Designing a nanobody against VicR

The target is VicR, an OmpR family response regulator from a two-component system.

Target sequence: MRPLILIVDDEEDTRDVLMQIVEKEGYDSSCAHNGTAALKELEEARKHPDLILLDIMMPGVTAKEVVELISTTERYSKIKIIYVSAVNVPEAEEKELLKQKQVVGLIPKPFDLRELVKAIKKAIG

Starting nanobody, numbered sequentially along its chain: QVQLQESGGGLVQAGGSLRLSCAASGSIINTVAITWYRQAPGKQREWVATMFSSGNTVYASSVEGRFTLSRDNAKNTVYLQMNSLKPEDTAVYYCNLKRNGREYWGQGTQVTVSS

Folding the sequences together gives this model.
């Protein structure tokens, strides 16, 4: 089975670009347009993702809330998370975000394709 | 240690309503996420809804629009208002929270929806 990547971002163009990149690199993908949709996908899907690319800045259910639920739910313990951010994240906040062991990276937007692919392969091979 | 107690289950006809309560020991209900799960005989436990400490809520697709979470911080209690009940909602309903690396479950409350 090909690894599955869930892409969570409220901007359709960003989801489309990320989907094309990950599928070209040999991964399956699914998308969610916000934190609520991401949680429904996780809780209702038959197959869990191996990696989540998670936008930090989402209205409603926050990225932090999504990560907290994932990290405290045993059946999700193998899911890896890479944050994707268009905003400058202060060093102290970045350190706090990376404190969760399932969070394995943070990628700025606009993203460098090589760095994104490198991070994905490091997380899930 | 955190203790959770569900209540409010019972027998109701299809189309009816019930309100479940999840009462927690201590004043912690607004500092943690509270999740409802349900389990019907012979089936795996399934997620129903989550209320985060912020008050944000997320519902399973099968219950969205029919079930509503609320909380009363003074009583340290989360409520699940269940409207337009269907026979497929029949299950034992469990409330769950995680705190300090530990997971806490209530004993469950039976909801039976007759056709």
């Amino acid at each position: 089975m090909r690894p599955l990547i869930l892409i969570v971002d409220d901007e359709e163009d960003t989801r489309d670009v990320l989907m094309q990149i990950v599928e070209k690199e040999g991964y399956d993908s699914s998308c969610a347009h916000n934190g609520t949709a991401a949680l429904k996908e996780l809780e209702e899907a038959r197959k869990h993702p191996d990696l989540i690319l998670l936008d930090i800045m989402m209205p409603g259910v926050t990225a932090k809330e999504v990560v907290e639920l994932i990290s405290t739910t045993e059946r999700y313990s193998k899911i890896k998370i890479i944050y994707v951010s268009a905003v400058n994240v202060p060093e102290a906040e970045e350190k706090e975000l990376l404190k969760q062991k399932q969070v394995v990276g943070l990628i700025p937007k606009p993203f460098d394709l090589r760095e994104l692919v490198k991070a994905i392969k490091k997380a899930i091979g | 240690q955190v203790q959770l107690q569900e209540s409010g289950g019972g027998l109701v006809q299809a189309g009816g309503s019930l309100r479940l309560s999840c009462a927690a020991s201590g004043s912690i209900i607004n500092t943690v996420a509270i999740t409802w799960y349900r389990q019907a005989p012979g089936k795996q436990r399934e997620w129903v809804a989550t209320m985060f400490s912020s008050g944000n809520t997320v519902y399973a697709s099968s219950v969205e629009g029919r079930f509503t979470l609320s909380r009363d911080n003074a009583k340290n209690t989360v409520y699940l208002q269940m409207n337009s009940l269907k026979p497929e909602d029949t299950a034992v309903y469990y409330c769950n929270l995680k705190r300090n690396g530990r997971e806490y479950w209530g004993q469950g409350t039976q909801v039976t929806v007759s056709s």

Every structure and outcome here comes from computing and comparing predicted complexes, and none has been measured.

1. Is Phe52Leu/Tyr59Phe/Lys98Met a gain, a loss or neutral for predicted binding? A loss, so the starting design stays. The binder's Phe52, in CDR2, rests on a largely hydrophobic target patch of Leu39, Val61, Glu65 and Leu69, and the smaller leucine no longer reaches Leu69. In CDR3, Met98 keeps lysine's contacts with target Thr72 and Thr73 but has no charge, while position 59 only grazes target Lys40 either way. Thinner packing or the missing charge could contribute.

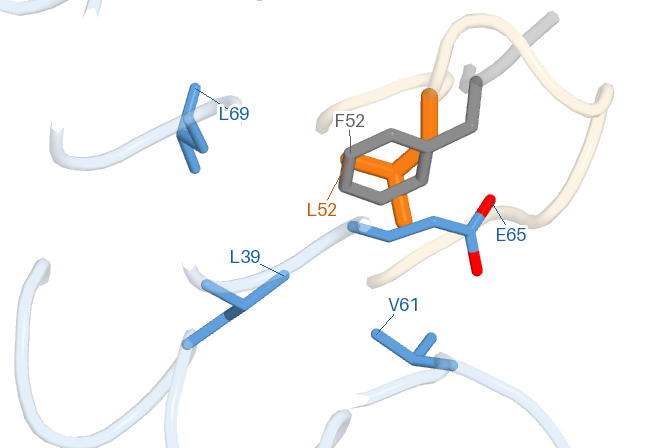
Phe52Leu beside target Leu39, Val61, Glu65 and Leu69, with the old side chain gray, the new one orange and target residues blue. These views use one predicted model apiece and draw its polar contacts as dashes; a bond that most other predictions lack is treated as absent in the text.

2. What is the net effect of Phe52Pro/Thr57Leu on binding? A large predicted loss. The nanobody can no longer be placed reliably on the target. Its Thr57 has no stable contact to lose, whereas proline removes the ring at 52 and constrains the backbone, which may distort CDR2.

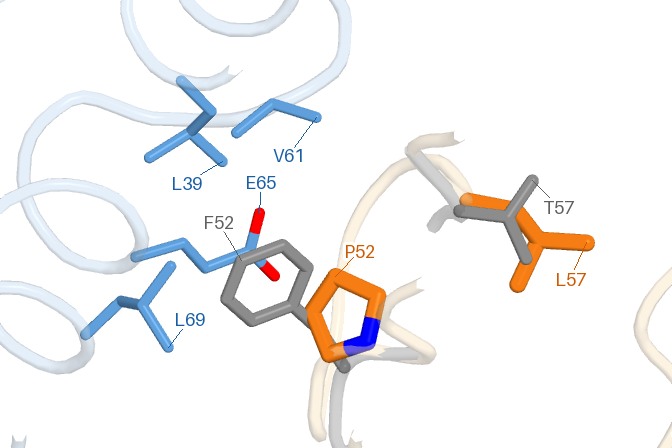
Phe52Pro/Thr57Leu laid onto the earlier design's pose, near target Leu39, Val61, Glu65 and Leu69.

3. Does Asn56Ile/Val58Pro/Lys98Gln improve on the best design so far? No, it is predicted to be a big step backward. The binder's Asn56 hydrogen-bonds to target Glu65 and the Gly60 backbone, while isoleucine simply lies against Gly60 and Val61. Pro58 keeps target Leu39 but loses Thr36, and Gln98 keeps target Thr72 but loses Thr73. The backbone hydrogen bond from binder Ser61 to target Glu44 also goes, so the cost may be spread widely.

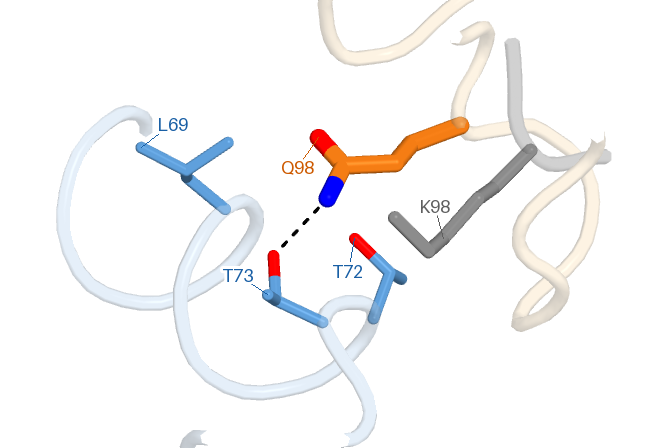
Lys98Gln beside target Leu69, Thr72 and Thr73.

4. Is binding expected to be tighter, looser or the same with Phe52Asn/Thr57Ala? Much looser. No dependable complex emerges, so the new contacts are unknown. A small polar amide at binder position 52 is probably a poor substitute for a ring covering the target's leucines and valine.

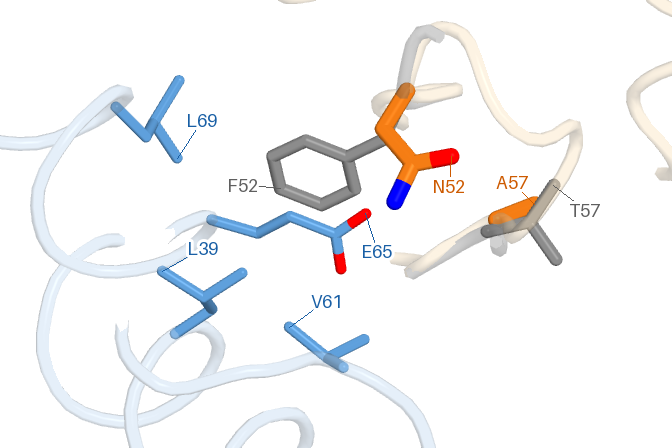
Phe52Asn/Thr57Ala overlaid on the earlier design's pose, with target Leu39, Val61, Glu65 and Leu69.

5. Does Thr35Asn/Tyr59Arg count as a gain, a loss or neutral? A large loss in modelled binding, with the nanobody's placement left uncertain. Its Thr35, in CDR1, only brushes target Leu69, as its Tyr59 does target Lys40. Such light contacts do not explain the result.

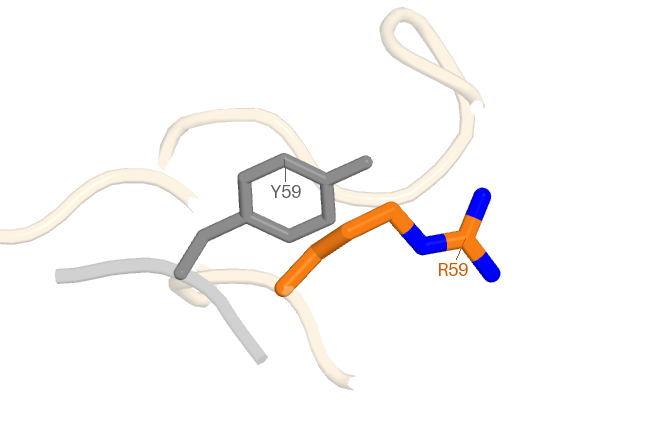
Tyr59Arg, with no target residue close enough to be drawn.

6. What does Thr35Asp/Asn56His/Lys98Ala do to binding overall? It brings a large predicted loss and no trustworthy bound structure. Alanine is probably too short to reach target Thr72 and Thr73, histidine may not reproduce asparagine's hydrogen bonds, and aspartate puts a charge near target Leu69. Any of these could matter.

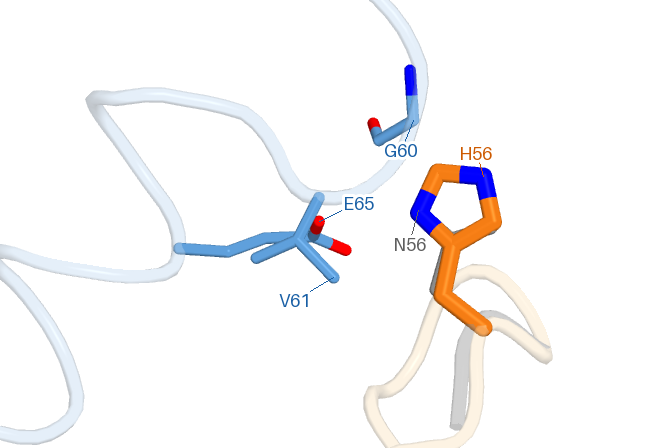
Asn56His beside target Gly60, Val61 and Glu65.

7. Is Thr57Phe/Lys98Ser an improvement? No, predicted binding takes a step backward. The binder's new Phe57 only skims target Val61, and its short Ser98 holds target Thr72 but not Thr73. Binder Ser61 again loses its backbone hydrogen bond to target Glu44. The added ring seems to offer little in return.

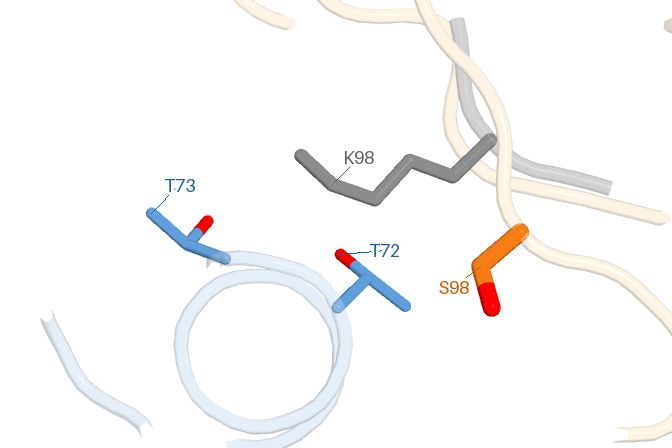
Lys98Ser beside target Thr72 and Thr73.

8. What is the verdict on Phe52Glu/Lys98Asn: tighter, looser or the same? Far looser in the prediction, with no settled binding position. Glutamate at binder position 52 would bring a negative charge onto the hydrophobic patch and next to target Glu65. That looks unfavorable, though shortening the binder's Lys98 may add to the cost.

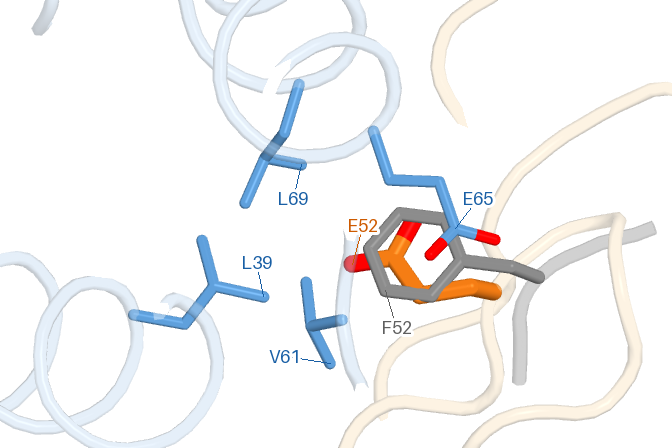
Phe52Glu beside target Leu39, Val61, Glu65 and Leu69.

9. Is Thr57Leu/Lys98Asp a gain, a loss or neutral for binding? A large computed loss. The complex becomes uncertain even with the binder's Phe52 intact. Aspartate reverses the charge at 98 and removes the long chain lying along target Thr72 and Thr73, but its effect cannot be separated from that of Thr57Leu.

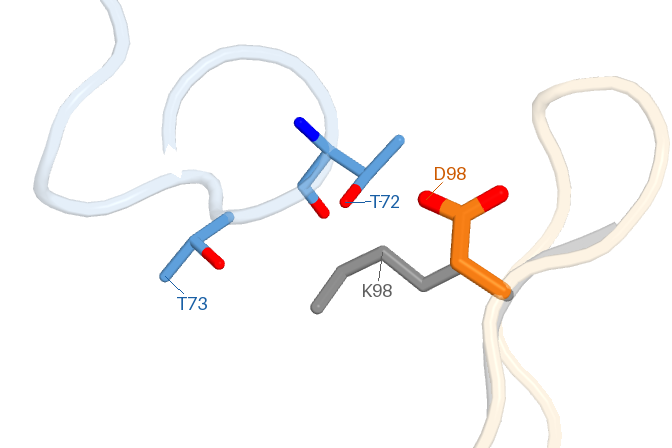
Lys98Asp laid onto the earlier design's pose, near target Thr72 and Thr73.

10. What is the net result of Thr35Val/Phe52Lys? A large loss in expected binding, with no reliable contacts to inspect. Valine is close in size to the binder's Thr35, so the likelier cause is the charged lysine replacing a ring against target Leu39, Val61 and Leu69.

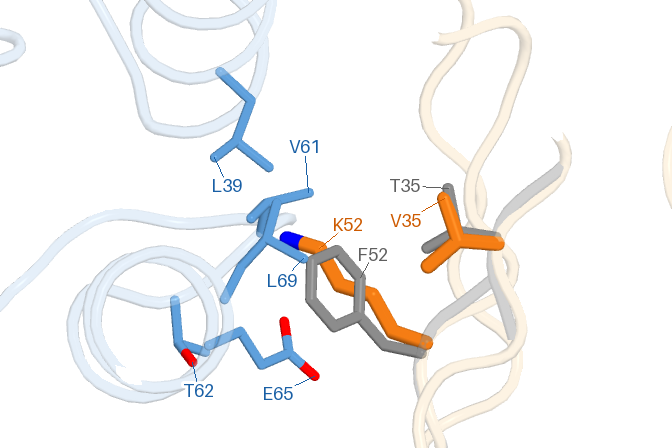
Phe52Lys/Thr35Val overlaid on the earlier design's pose, with target Leu39, Val61, Thr62, Glu65 and Leu69.

11. Does Phe52Thr/Asn56Ser/Lys98Glu beat the best design so far? No, it is modelled as a long step backward, without a credible bound arrangement. Both CDR2 side chains shrink and the CDR3 lysine becomes an acid, so several parts of the interface probably weaken together.

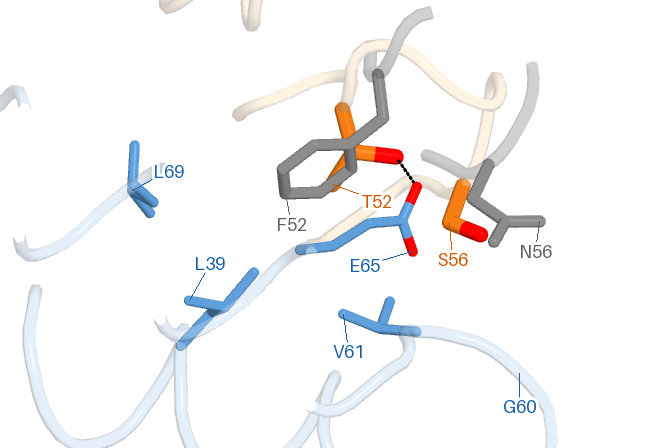
Phe52Thr/Asn56Ser beside target Leu39, Gly60, Val61, Glu65 and Leu69.

12. Should Asn56Gln/Val58Tyr/Lys98Gln bind more tightly, more loosely or the same? Much more loosely, by prediction. The binder's Gln56 loses asparagine's hydrogen bonds and hardly meets target Gly60 and Val61. Its Tyr58 still contacts target Thr36 and Leu39, and its Gln98 trades lysine's packing for a hydrogen bond to target Thr73. The nanobody also shifts on the target, perhaps to make room for the bulky tyrosine.

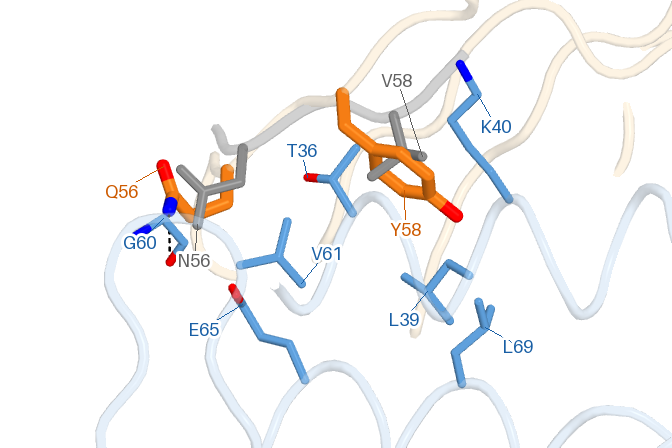
Val58Tyr/Asn56Gln among target Thr36, Leu39, Lys40, Gly60, Val61, Glu65 and Leu69.

13. Does Phe52Tyr/Thr57Ile/Lys98Tyr come out as a gain, a loss or neutral? A large predicted loss, and the starting design still stands. The variant's placement is unclear. Tyrosine keeps the ring at binder position 52, but its hydroxyl may fit the hydrophobic patch poorly, and the other replacements could equally be responsible.

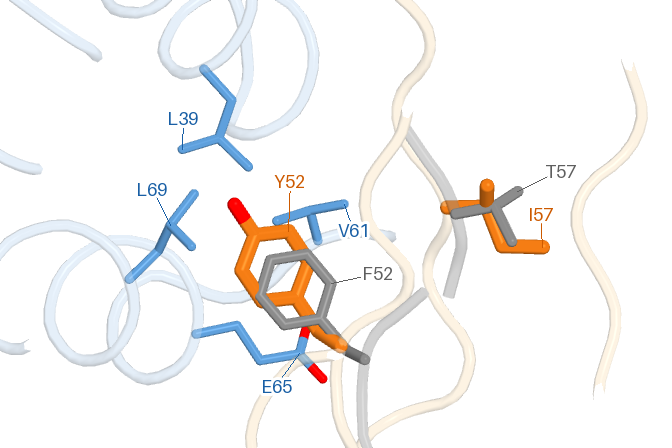
Phe52Tyr/Thr57Ile laid onto the earlier design's pose, near target Leu39, Val61, Glu65 and Leu69.

14. What is the net effect of Thr31Ile/Phe52Leu/Asn56Arg? A large gain in predicted binding, and all three replacements are carried forward. The binder's Arg56 keeps the hydrogen bond to the target's Gly60 backbone, gives up the one to Glu65 and lays its long chain against Gly60 and Val61. Leu52 again loses target Leu69, and position 31 has no stable contact before or after. Elsewhere, binder Val32 meets target Glu68, binder Val58 reaches target Lys40, and binder Tyr37 hydrogen-bonds to target Glu43. Arginine is a plausible driver, adding packing and a positive charge near an acidic residue, though Ile31 could help indirectly.

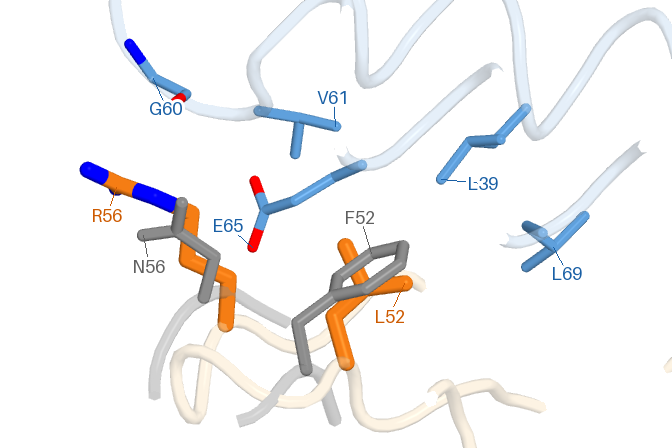
Phe52Leu/Asn56Arg beside target Leu39, Gly60, Val61, Glu65 and Leu69.

15. Is Tyr59Pro/Arg102Trp an improvement on the best design so far? No, predicted binding is on par, and neither replacement is kept. The binder's Pro59 grazes target Lys40 as tyrosine does, while its Trp102 loses arginine's faint touch on target Thr72. The hydrogen bond from binder Arg56 to target Gly60 disappears, as does the contact of binder Glu103 with target Thr73, suggesting that neither is essential here.

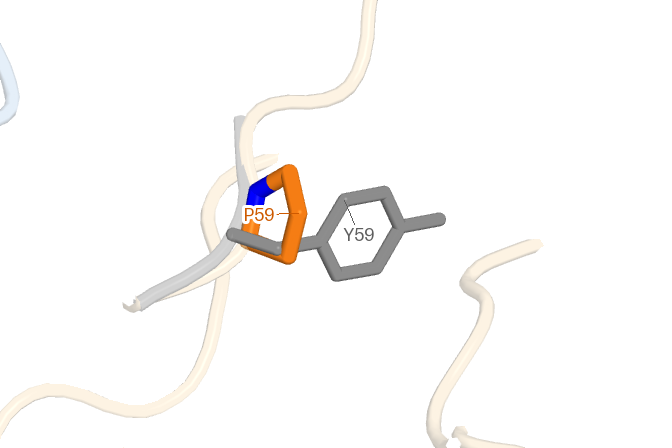
Tyr59Pro, with no target residue near enough to be shown.

16. Tighter, looser or the same with Leu52Phe/Arg56Lys? Tighter, as modelled, and this becomes the best design so far, with Ile31 retained. The restored Phe52 reaches target Leu69 again. The binder's Lys56 keeps arginine's packing and its hydrogen bond to the target backbone, and adds a salt bridge with target Glu65. Binder Trp47 and Thr50 now rest on target Leu39, although binder Tyr37 loses its bond to target Glu43. Fuller hydrophobic coverage and the charge pair may both help.

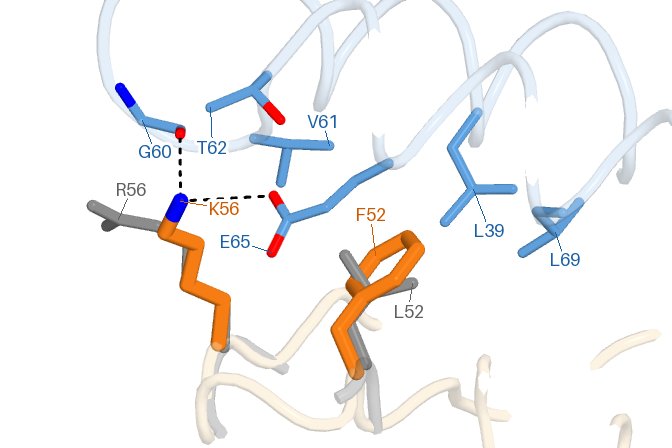
Leu52Phe/Arg56Lys beside target Leu39, Gly60, Val61, Thr62, Glu65 and Leu69.

17. Is Lys56Trp/Arg102Lys a gain, a loss or neutral? A loss in computed binding, so it is set aside. The binder's Trp56 still covers target Gly60 and Val61 but forms neither the hydrogen bond nor the salt bridge. Binder position 102 only brushes target Thr72 either way, and binder Lys98 gains a contact with target Leu69. This suggests that packing alone at 56 cannot replace lysine's polar interactions.

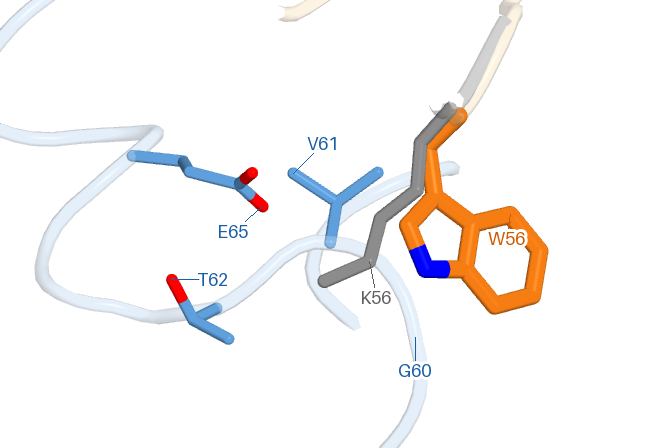
Lys56Trp beside target Gly60, Val61, Thr62 and Glu65.

18. What does Val32Ser/Val58Gln do on balance? It causes a large predicted loss of binding and leaves the complex unresolved. Before the change, binder Val32 sits against target Glu68, and binder Val58 against target Thr36, Leu39 and Lys40. Polar replacements probably suit these packing roles poorly, though either could account for the drop.

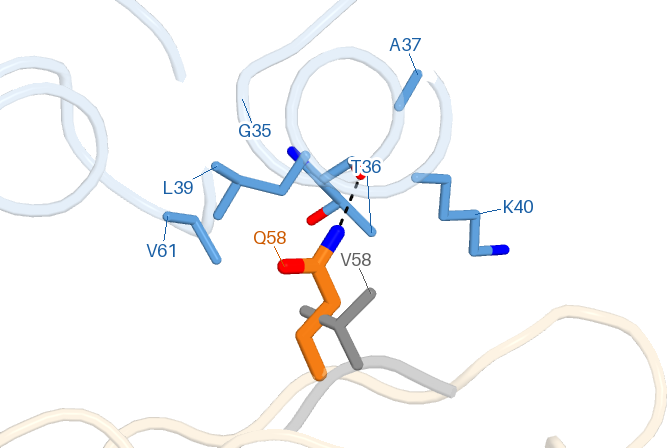
Val58Gln among target residues including Thr36, Leu39, Lys40 and Val61.

The best design overall comes from round 16. It differs from the start by Thr31Ile/Asn56Lys, is predicted to bind far better and has a confidently modelled interface.

Final sequence: QVQLQESGGGLVQAGGSLRLSCAASGSIINIVAITWYRQAPGKQREWVATMFSSGKTVYASSVEGRFTLSRDNAKNTVYLQMNSLKPEDTAVYYCNLKRNGREYWGQGTQVTVSS

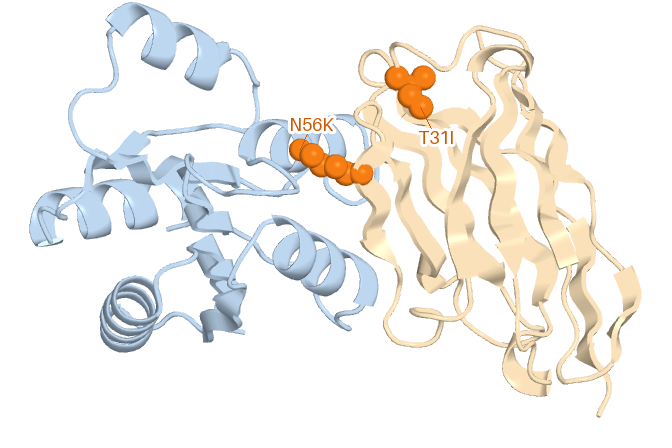
The whole final complex, with the target pale blue, the binder pale orange and the side chains changed by Thr31Ile/Asn56Lys as orange spheres.

The predictions favor a binder whose CDR2 covers VicR's hydrophobic patch and pairs with the acidic residue at its edge. That means phenylalanine at 52 against target Leu39, Val61 and Leu69, with leucine a workable alternative, and a compact valine at 58 against target Thr36, Leu39 and Lys40. At 56 they favor a long, positive side chain that lies along target Gly60 and Val61, with lysine also reaching target Glu65. Binder Ile31 accompanies the gain, but no contact explains a role for it.

Around this center, the favored design keeps Val32 on target Glu68, Ser54 bonded to target Glu65, and Lys98 along target Thr72 and Thr73. Every variant replacing Lys98 fares worse, although always alongside other replacements. The nanobody's framework, never varied here, also takes part: Tyr37 meets target Arg75, Trp47 lies on the target helix bearing Leu39 and Glu43, Ser61 bonds to target Glu44, and Glu64 pairs with target Lys40.

The predictions disfavor polar, charged or proline residues at binder position 52, proline, bulky or polar residues at 58, and purely hydrophobic packing at 56. Changes at 35 and 57 also appear only in poorer variants. Since every round combines replacements, these are trends across designs, with no single residue's effect isolated.